# Shaping a minibinder for a superoxide dismutase

The target is superoxide dismutase [Cu-Zn] 4 from Dictyostelium discoideum. The site is made almost entirely of loops, which present a mix of hydrophobic, polar and charged groups to a 66-residue minibinder.

Target sequence: MVKAICVVKGAVVNGTIIFSQENEGSPVYVNGTISGLSGGLHGFHIHEFGDTSNGCLSAGAHFNPFHVEHGGPNSAIRHVGDLGNITSCPSSKVANVLIQDNVISLFGDLSIIGRTLVVHENQDDLGLGGNLSKTTGNAGARVACGILAKI

Starting binder: QRRMFNARDYRFLYRLKQRAERRGDERGVERIAEAVATANARSLLSLAPAADDGERAYLAEIIRRQ

Modelled complex:
Amino acid sequence: MVKAICVVKGAVVNGTIIFSQENEGSPVYVNGTISGLSGGLHGFHIHEFGDTSNGCLSAGAHFNPFHVEHGGPNSAIRHVGDLGNITSCPSSKVANVLIQDNVISLFGDLSIIGRTLVVHENQDDLGLGGNLSKTTGNAGARVACGILAKI
Amino acid sequence: QRRMFNARDYRFLYRLKQRAERRGDERGVERIAEAVATANARSLLSLAPAADDGERAYLAEIIRRQ
């Protein structure tokens, strides 16, 4: 069992996310809460670099080690970091995050430990729109982020 | 109808990609990139001659699952 914690921080958006994986090849569970997030769907991605020296911008682009197009978590073609959307309740501004993913890993050369989780302002269109769909999913500004640390 | 590559498949393919890069095997790199970019393992058939027995078995397994 490997676990990682990610404390996401932004101006008004904050949260704590726990990543867990039983064994190499097992699904990764992603569990936690994020507060201060406007109602609706928000892009939720692992970005390449564990670098928050310039806020969330220094984290770089989505973690994309095979240099393929952006997709959703259930798309056959996706960035490794493409975890899709989380949903915030409009009244509470809280997102309860519960994701099970078969592509990200906490083991080996493609481990996401030490990389940055980013919460975006807008909905990720999962590669199905126009414009920047195939690169960013049109998810917009980075409203909170944090580095994944092993625990 | 194609199956997604799972995390173990990605780790395996990434390891092979890094090895091909170190050896200057541009065709091997292109075949791996094509397989991932198209979600289609057929490009991987050409990797078998350079692979060891364990790697060939896993390549065959990836291809069979599609």
């Amino acid at each position: 069992m490997v676990k990682a914690i990610c404390v996401v921080k932004g101006a008004v958006v904050n949260g704590t996310i726990i990543f867990s994986q039983e064994n190499e090849g097992s699904p990764v569970y992603v569990n936690g809460t994020i507060s201060g997030l406007s109602g609706g769907l928000h892009g939720f991605h692992i970005h390449e670099f564990g670098d928050t020296s310039n806020g969330c911008l220094s984290a770089g682009a989505h973690f994309n080690p095979f240099h393929v197009e952006h997709g959703g978590p259930n798309s056959a073609i996706r960035h490794v970091g493409d975890l899709g959307n989380i949903t915030s309740c409009p009244s509470s501004k809280v997102a309860n995050v519960l994701i099970q993913d078969n592509v990200i890993s906490l083991f080996g050369d493609l481990s996401i430990i030490g990389r940055t989780l980013v919460v975006h302002e807008n909905q990720d269109d999962l590669g199905l729109g126009g414009n920047l769909s195939k690169t960013t999913g049109n998810a917009g500004a980075r409203v909170a982020c944090g580095i994944l640390a092993k625990i | 109808q194609r199956r997604m590559f799972n995390a173990r498949d990605y780790r395996f393919l990434y390891r092979l990609k890094q090895r091909a890069e170190r050896r200057g095997d541009e065709r091997g790199v292109e075949r791996i990139a094509e397989a991932v970019a198209t979600a289609n393992a057929r490009s991987l058939l050409s990797l078998a001659p350079a692979a060891d027995d364990g790697e060939r078995a896993y390549l065959a397994e990836i291809i069979r699952r599609q």

All structures and binding outcomes here are computational predictions, and none has been measured. Each round makes one mutation in the template, meaning the best design so far, and is judged against it.

## The second helix

Round 1. Is the variant with A to V at position 37 predicted to be the better binder?

Result: No, it is predicted to be slightly worse. Alanine only grazes target V68 and I77, whereas valine rests against both. New contacts form near the binder's N-terminus, but others go, including binder V36 with target V68 and binder A7 with target V103. The added bulk may shift the binder's seating. The template keeps A37.

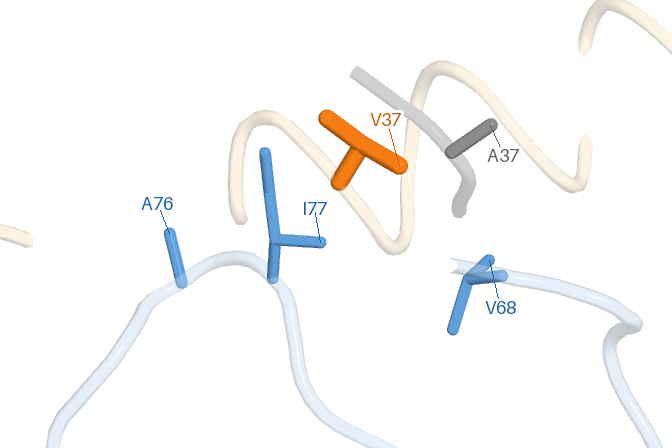
A to V at position 37, with the old side chain gray, the new one orange, and target V68, A76 and I77 blue. These views use one predicted model apiece and draw its polar contacts as dashes; the text follows the consensus of the predictions, so the two can differ.

Round 2. What does A to R at position 33 do to affinity?

Result: It raises predicted affinity, and R33 joins the template. Alanine has no steady contact, while the longer arginine just reaches target F66, H67 and V68. Binder A37 also settles against target V68, though binder R11 leaves target G108. Arginine's light contacts hardly explain the gain, which may come from a better seated helix.

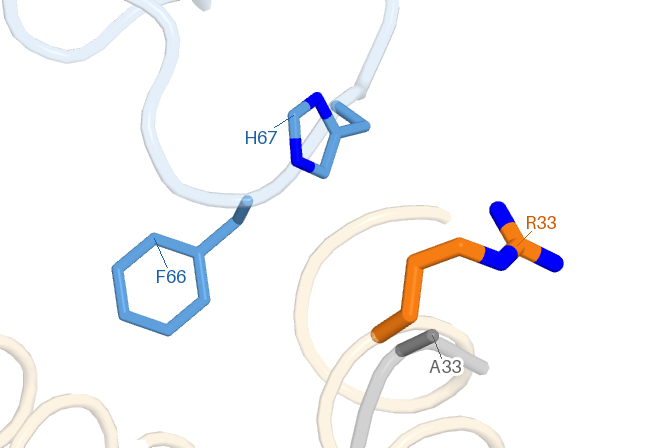
A to R at position 33, with target F66 and H67.

Round 3. Does T to F at position 38 weaken or strengthen the association?

Result: It weakens the modelled association, so T38 stays. Like threonine, phenylalanine only brushes target I77, so its large ring probably gains little burial. Binder R3 adds hydrogen bonds to target P73 and N74, and the contacts leave the decline unexplained.

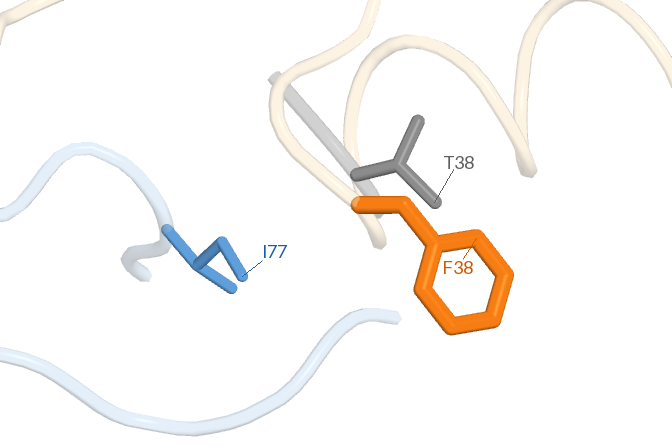
T to F at position 38, with target I77.

## The first helix and the loop before it

Round 4. Could L to V at position 13 boost binding?

Result: No, binding is predicted to stay about level. Both side chains lie against target F66. Binder K17 and I32 lose touch with that ring, yet the smaller hydrophobic residue seems adequate. The template keeps L13.

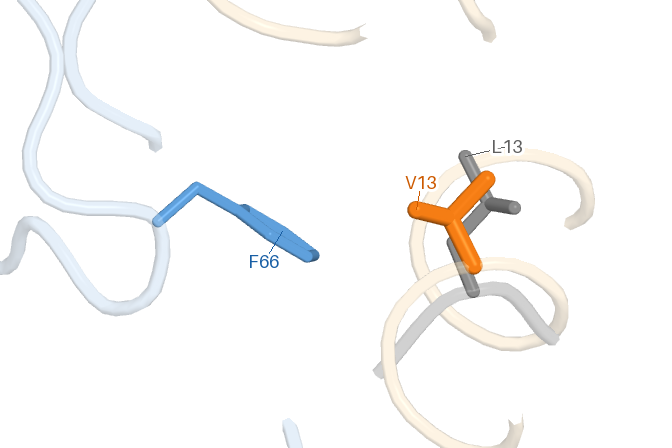
L to V at position 13, with target F66.

Round 5. How would you describe the impact of A to W at position 7?

Result: Strongly negative, by prediction, so A7 stays. Alanine touches target V103 and shares a backbone-to-backbone hydrogen bond with target N102. Tryptophan keeps both, spreads over target E24, G25, N102 and S105, and hydrogen bonds to S105 and the backbone of V103 and I104. These additions do not explain the loss, though fitting so large a ring among the loops may carry a cost. More contact need not mean a better design.

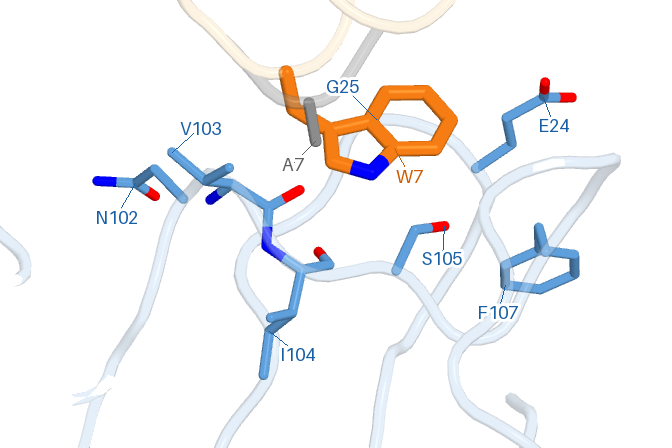
A to W at position 7, with target E24, G25, N102, V103, I104 and S105.

Round 6. Is the variant with Y to V at position 14 predicted to bind better?

Result: No, it is predicted to be far worse, and Y14 stays. Tyrosine spans target P65, F66, D109 and L110. With valine, the binder cannot be placed reliably, so there are no new contacts to read. A short side chain branched next to the backbone may fail to bridge these two stretches of loop.

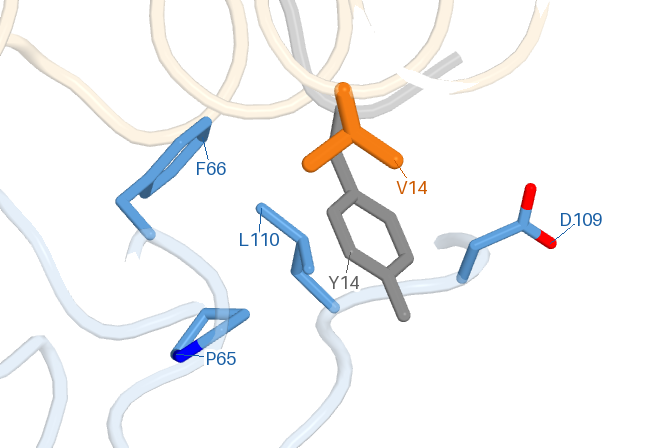
Y to V at position 14, with target P65, F66, D109 and L110.

Round 7. What does K to I at position 17 do to affinity?

Result: It probably lowers predicted affinity, so K17 stays. Either residue leans on target F66. Binder R33 gains contact with target F66 and H67, while binder I32 loses F66. Lysine's flexible chain may fit beside the ring more easily than branched isoleucine.

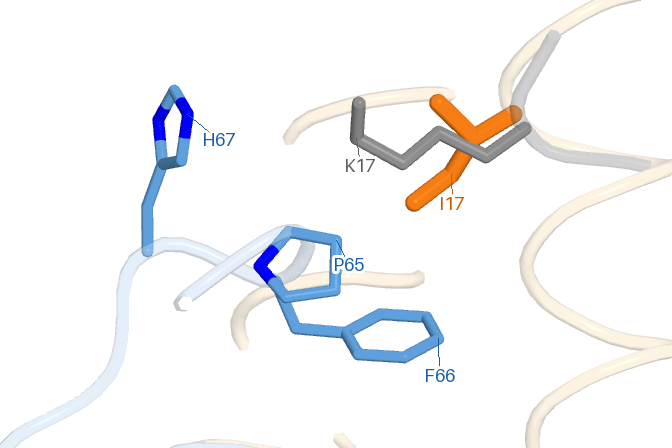
K to I at position 17, with target P65, F66 and H67.

Round 8. Does M to A at position 4 weaken or strengthen the association?

Result: It is predicted to do neither. In the loop before the helix, methionine lies across target N74, S75 and A76, whereas alanine makes no lasting contact. Binder A7 also loses target V103, but binder R3 gains hydrogen bonds to target N74 and the backbone of P73, which may compensate. The template keeps M4.

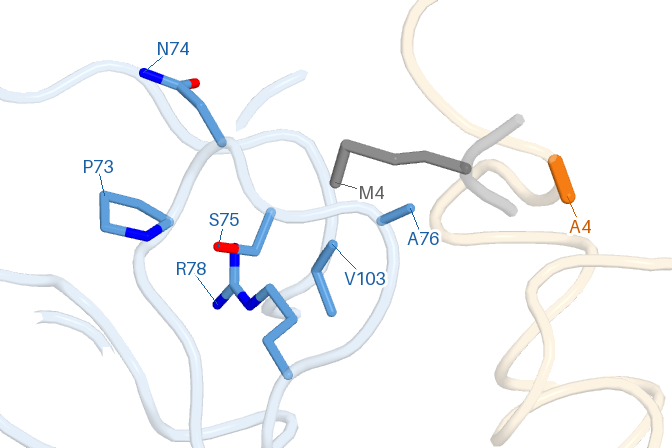
M to A at position 4, with target P73, N74, S75 and A76.

Round 9. Could Y to D at position 14 boost binding?

Result: No, it is expected to reduce binding, so Y14 stays. Aspartate still meets target F66 and L110, but gives up P65 and brings a negative charge close to target D109. Repulsion and a smaller hydrophobic surface are both plausible causes.

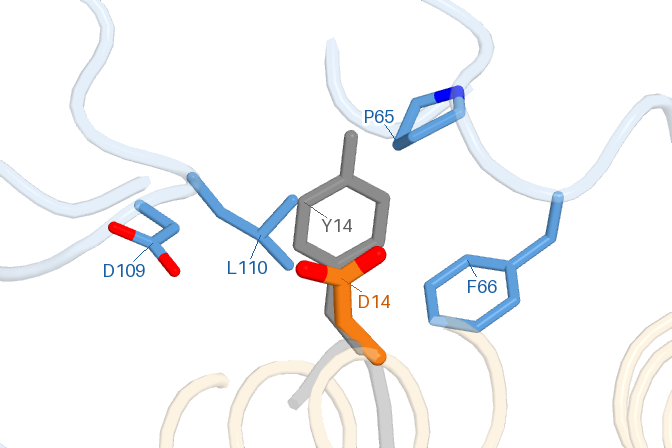
Y to D at position 14, with target P65, F66, D109 and L110.

Round 10. How would you describe the impact of A to N at position 7?

Result: The predicted impact is strongly positive, and N7 joins R33 in the template. Asparagine preserves alanine's contacts, nestles against target G25 and N102, and adds hydrogen bonds to the backbone of target S26 and I104. Its compact amide can both donate and accept hydrogen bonds, and appears to have the reach to link these loops without crowding them.

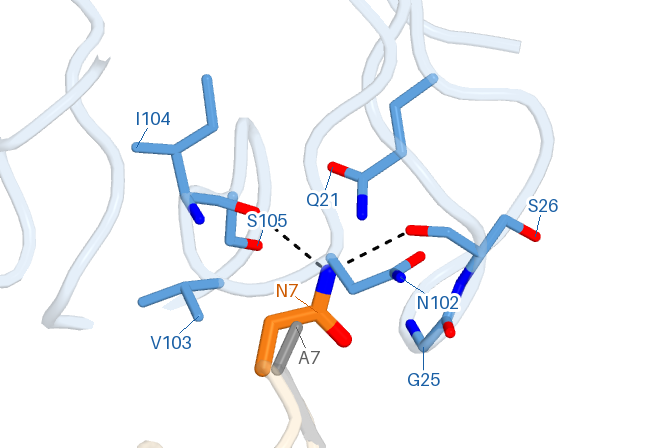
A to N at position 7, with target G25, S26, N102, V103 and I104.

Round 11. Is the variant with N to T at position 7 predicted to be the better binder?

Result: No, it is predicted to be far worse, so N7 stays. Threonine hydrogen bonds to the backbone of target N102 and V103, but loses asparagine's snug fit and its bonds to target S26 and I104. Binder M4 also comes away from target N74, S75 and A76. Polarity alone seems insufficient without the matching geometry.

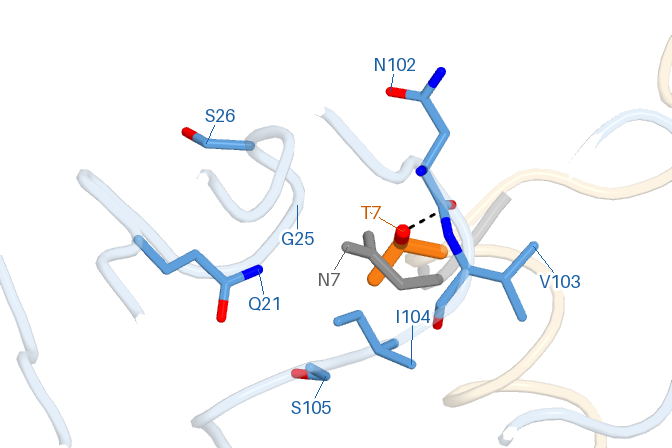
N to T at position 7, with target G25, S26, N102, V103 and I104.

## The helix face around target F66

Round 12. What does Y to L at position 14 do to affinity?

Result: It leaves predicted affinity about unchanged. Leucine holds on to target F66, D109 and L110. It loses target P65, whose backbone gains a hydrogen bond from binder K17. Set beside valine and aspartate, this suggests that hydrophobic reach matters more than an aromatic ring. The template keeps Y14.

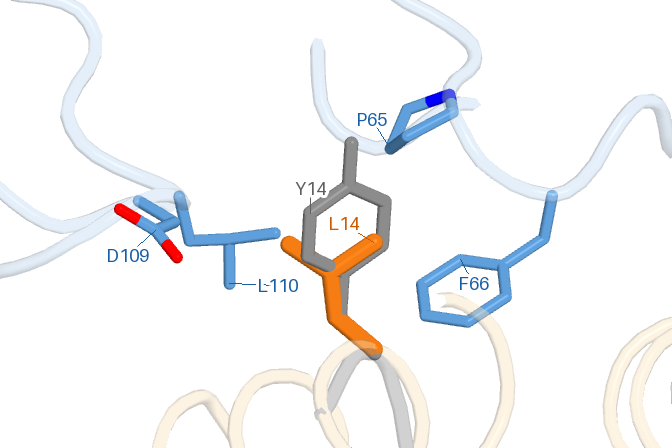
Y to L at position 14, with target P65, F66, D109 and L110.

Round 13. Does K to Y at position 17 weaken or strengthen the association?

Result: It weakens the computed association, so K17 stays. Tyrosine sits against target F66, as lysine does. Binder R33 gains a hydrogen bond to the backbone of target H67, and binder M4 loses target S75. The contacts offer no clear cause, although tyrosine, like isoleucine, lacks lysine's flexibility and charge.

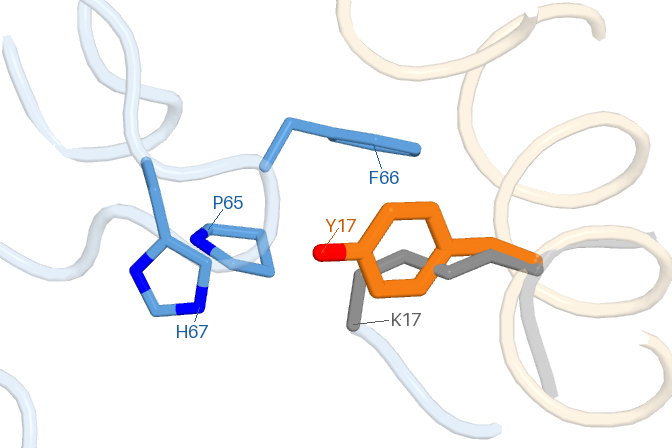
K to Y at position 17, with target P65, F66 and H67.

Round 14. Could L to F at position 13 boost binding?

Result: Yes, a slight boost is predicted, and F13 joins the template. The partner remains target F66. An aromatic ring may cover it a little better than leucine or valine does.

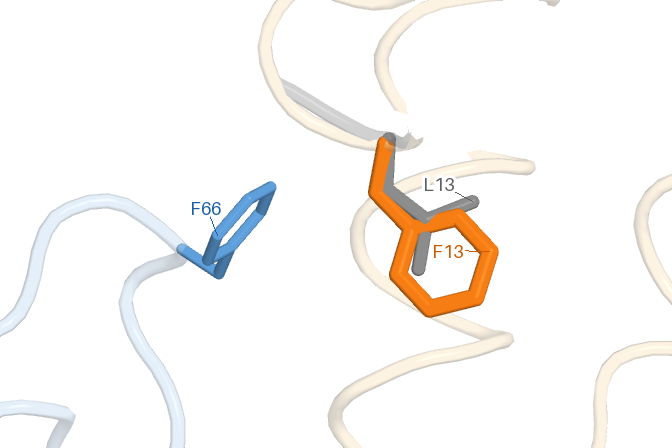
L to F at position 13, with target F66.

## The whole interface

The best design carries A to N at position 7, L to F at position 13 and A to R at position 33. It is predicted to bind far better than the start, with a confidently modelled interface.

Final binder: QRRMFNNRDYRFFYRLKQRAERRGDERGVERIREAVATANARSLLSLAPAADDGERAYLAEIIRRQ

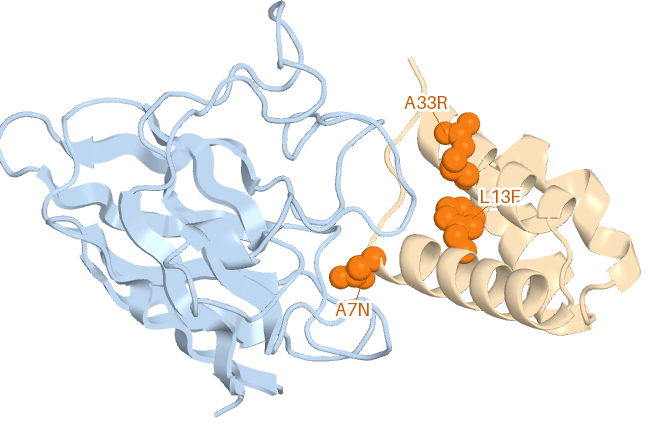
The final complex, with the target pale blue, the binder pale orange, and side chains that differ from the start as orange spheres.

The predictions favor a binder that combines precise hydrogen bonding with hydrophobic cover. At binder position 7, asparagine links the backbone of target S26 and I104, and fares far better than alanine, threonine or tryptophan. Binder Y10, F13, Y14, K17, I32 and V36 surround target F66. Within that group, position 14 favors tyrosine or leucine, position 13 slightly prefers phenylalanine, and position 17 does best with lysine. Arginine is favored nearby at position 33. Binder R11 forms a salt bridge with target E24, though no round tests it directly.

The predictions argue against valine or aspartate at position 14, tyrosine and probably isoleucine at 17, phenylalanine at 38 and, mildly, valine at 37. They favor side chains matched in reach and chemistry to the target's loops over bulk that merely adds contact.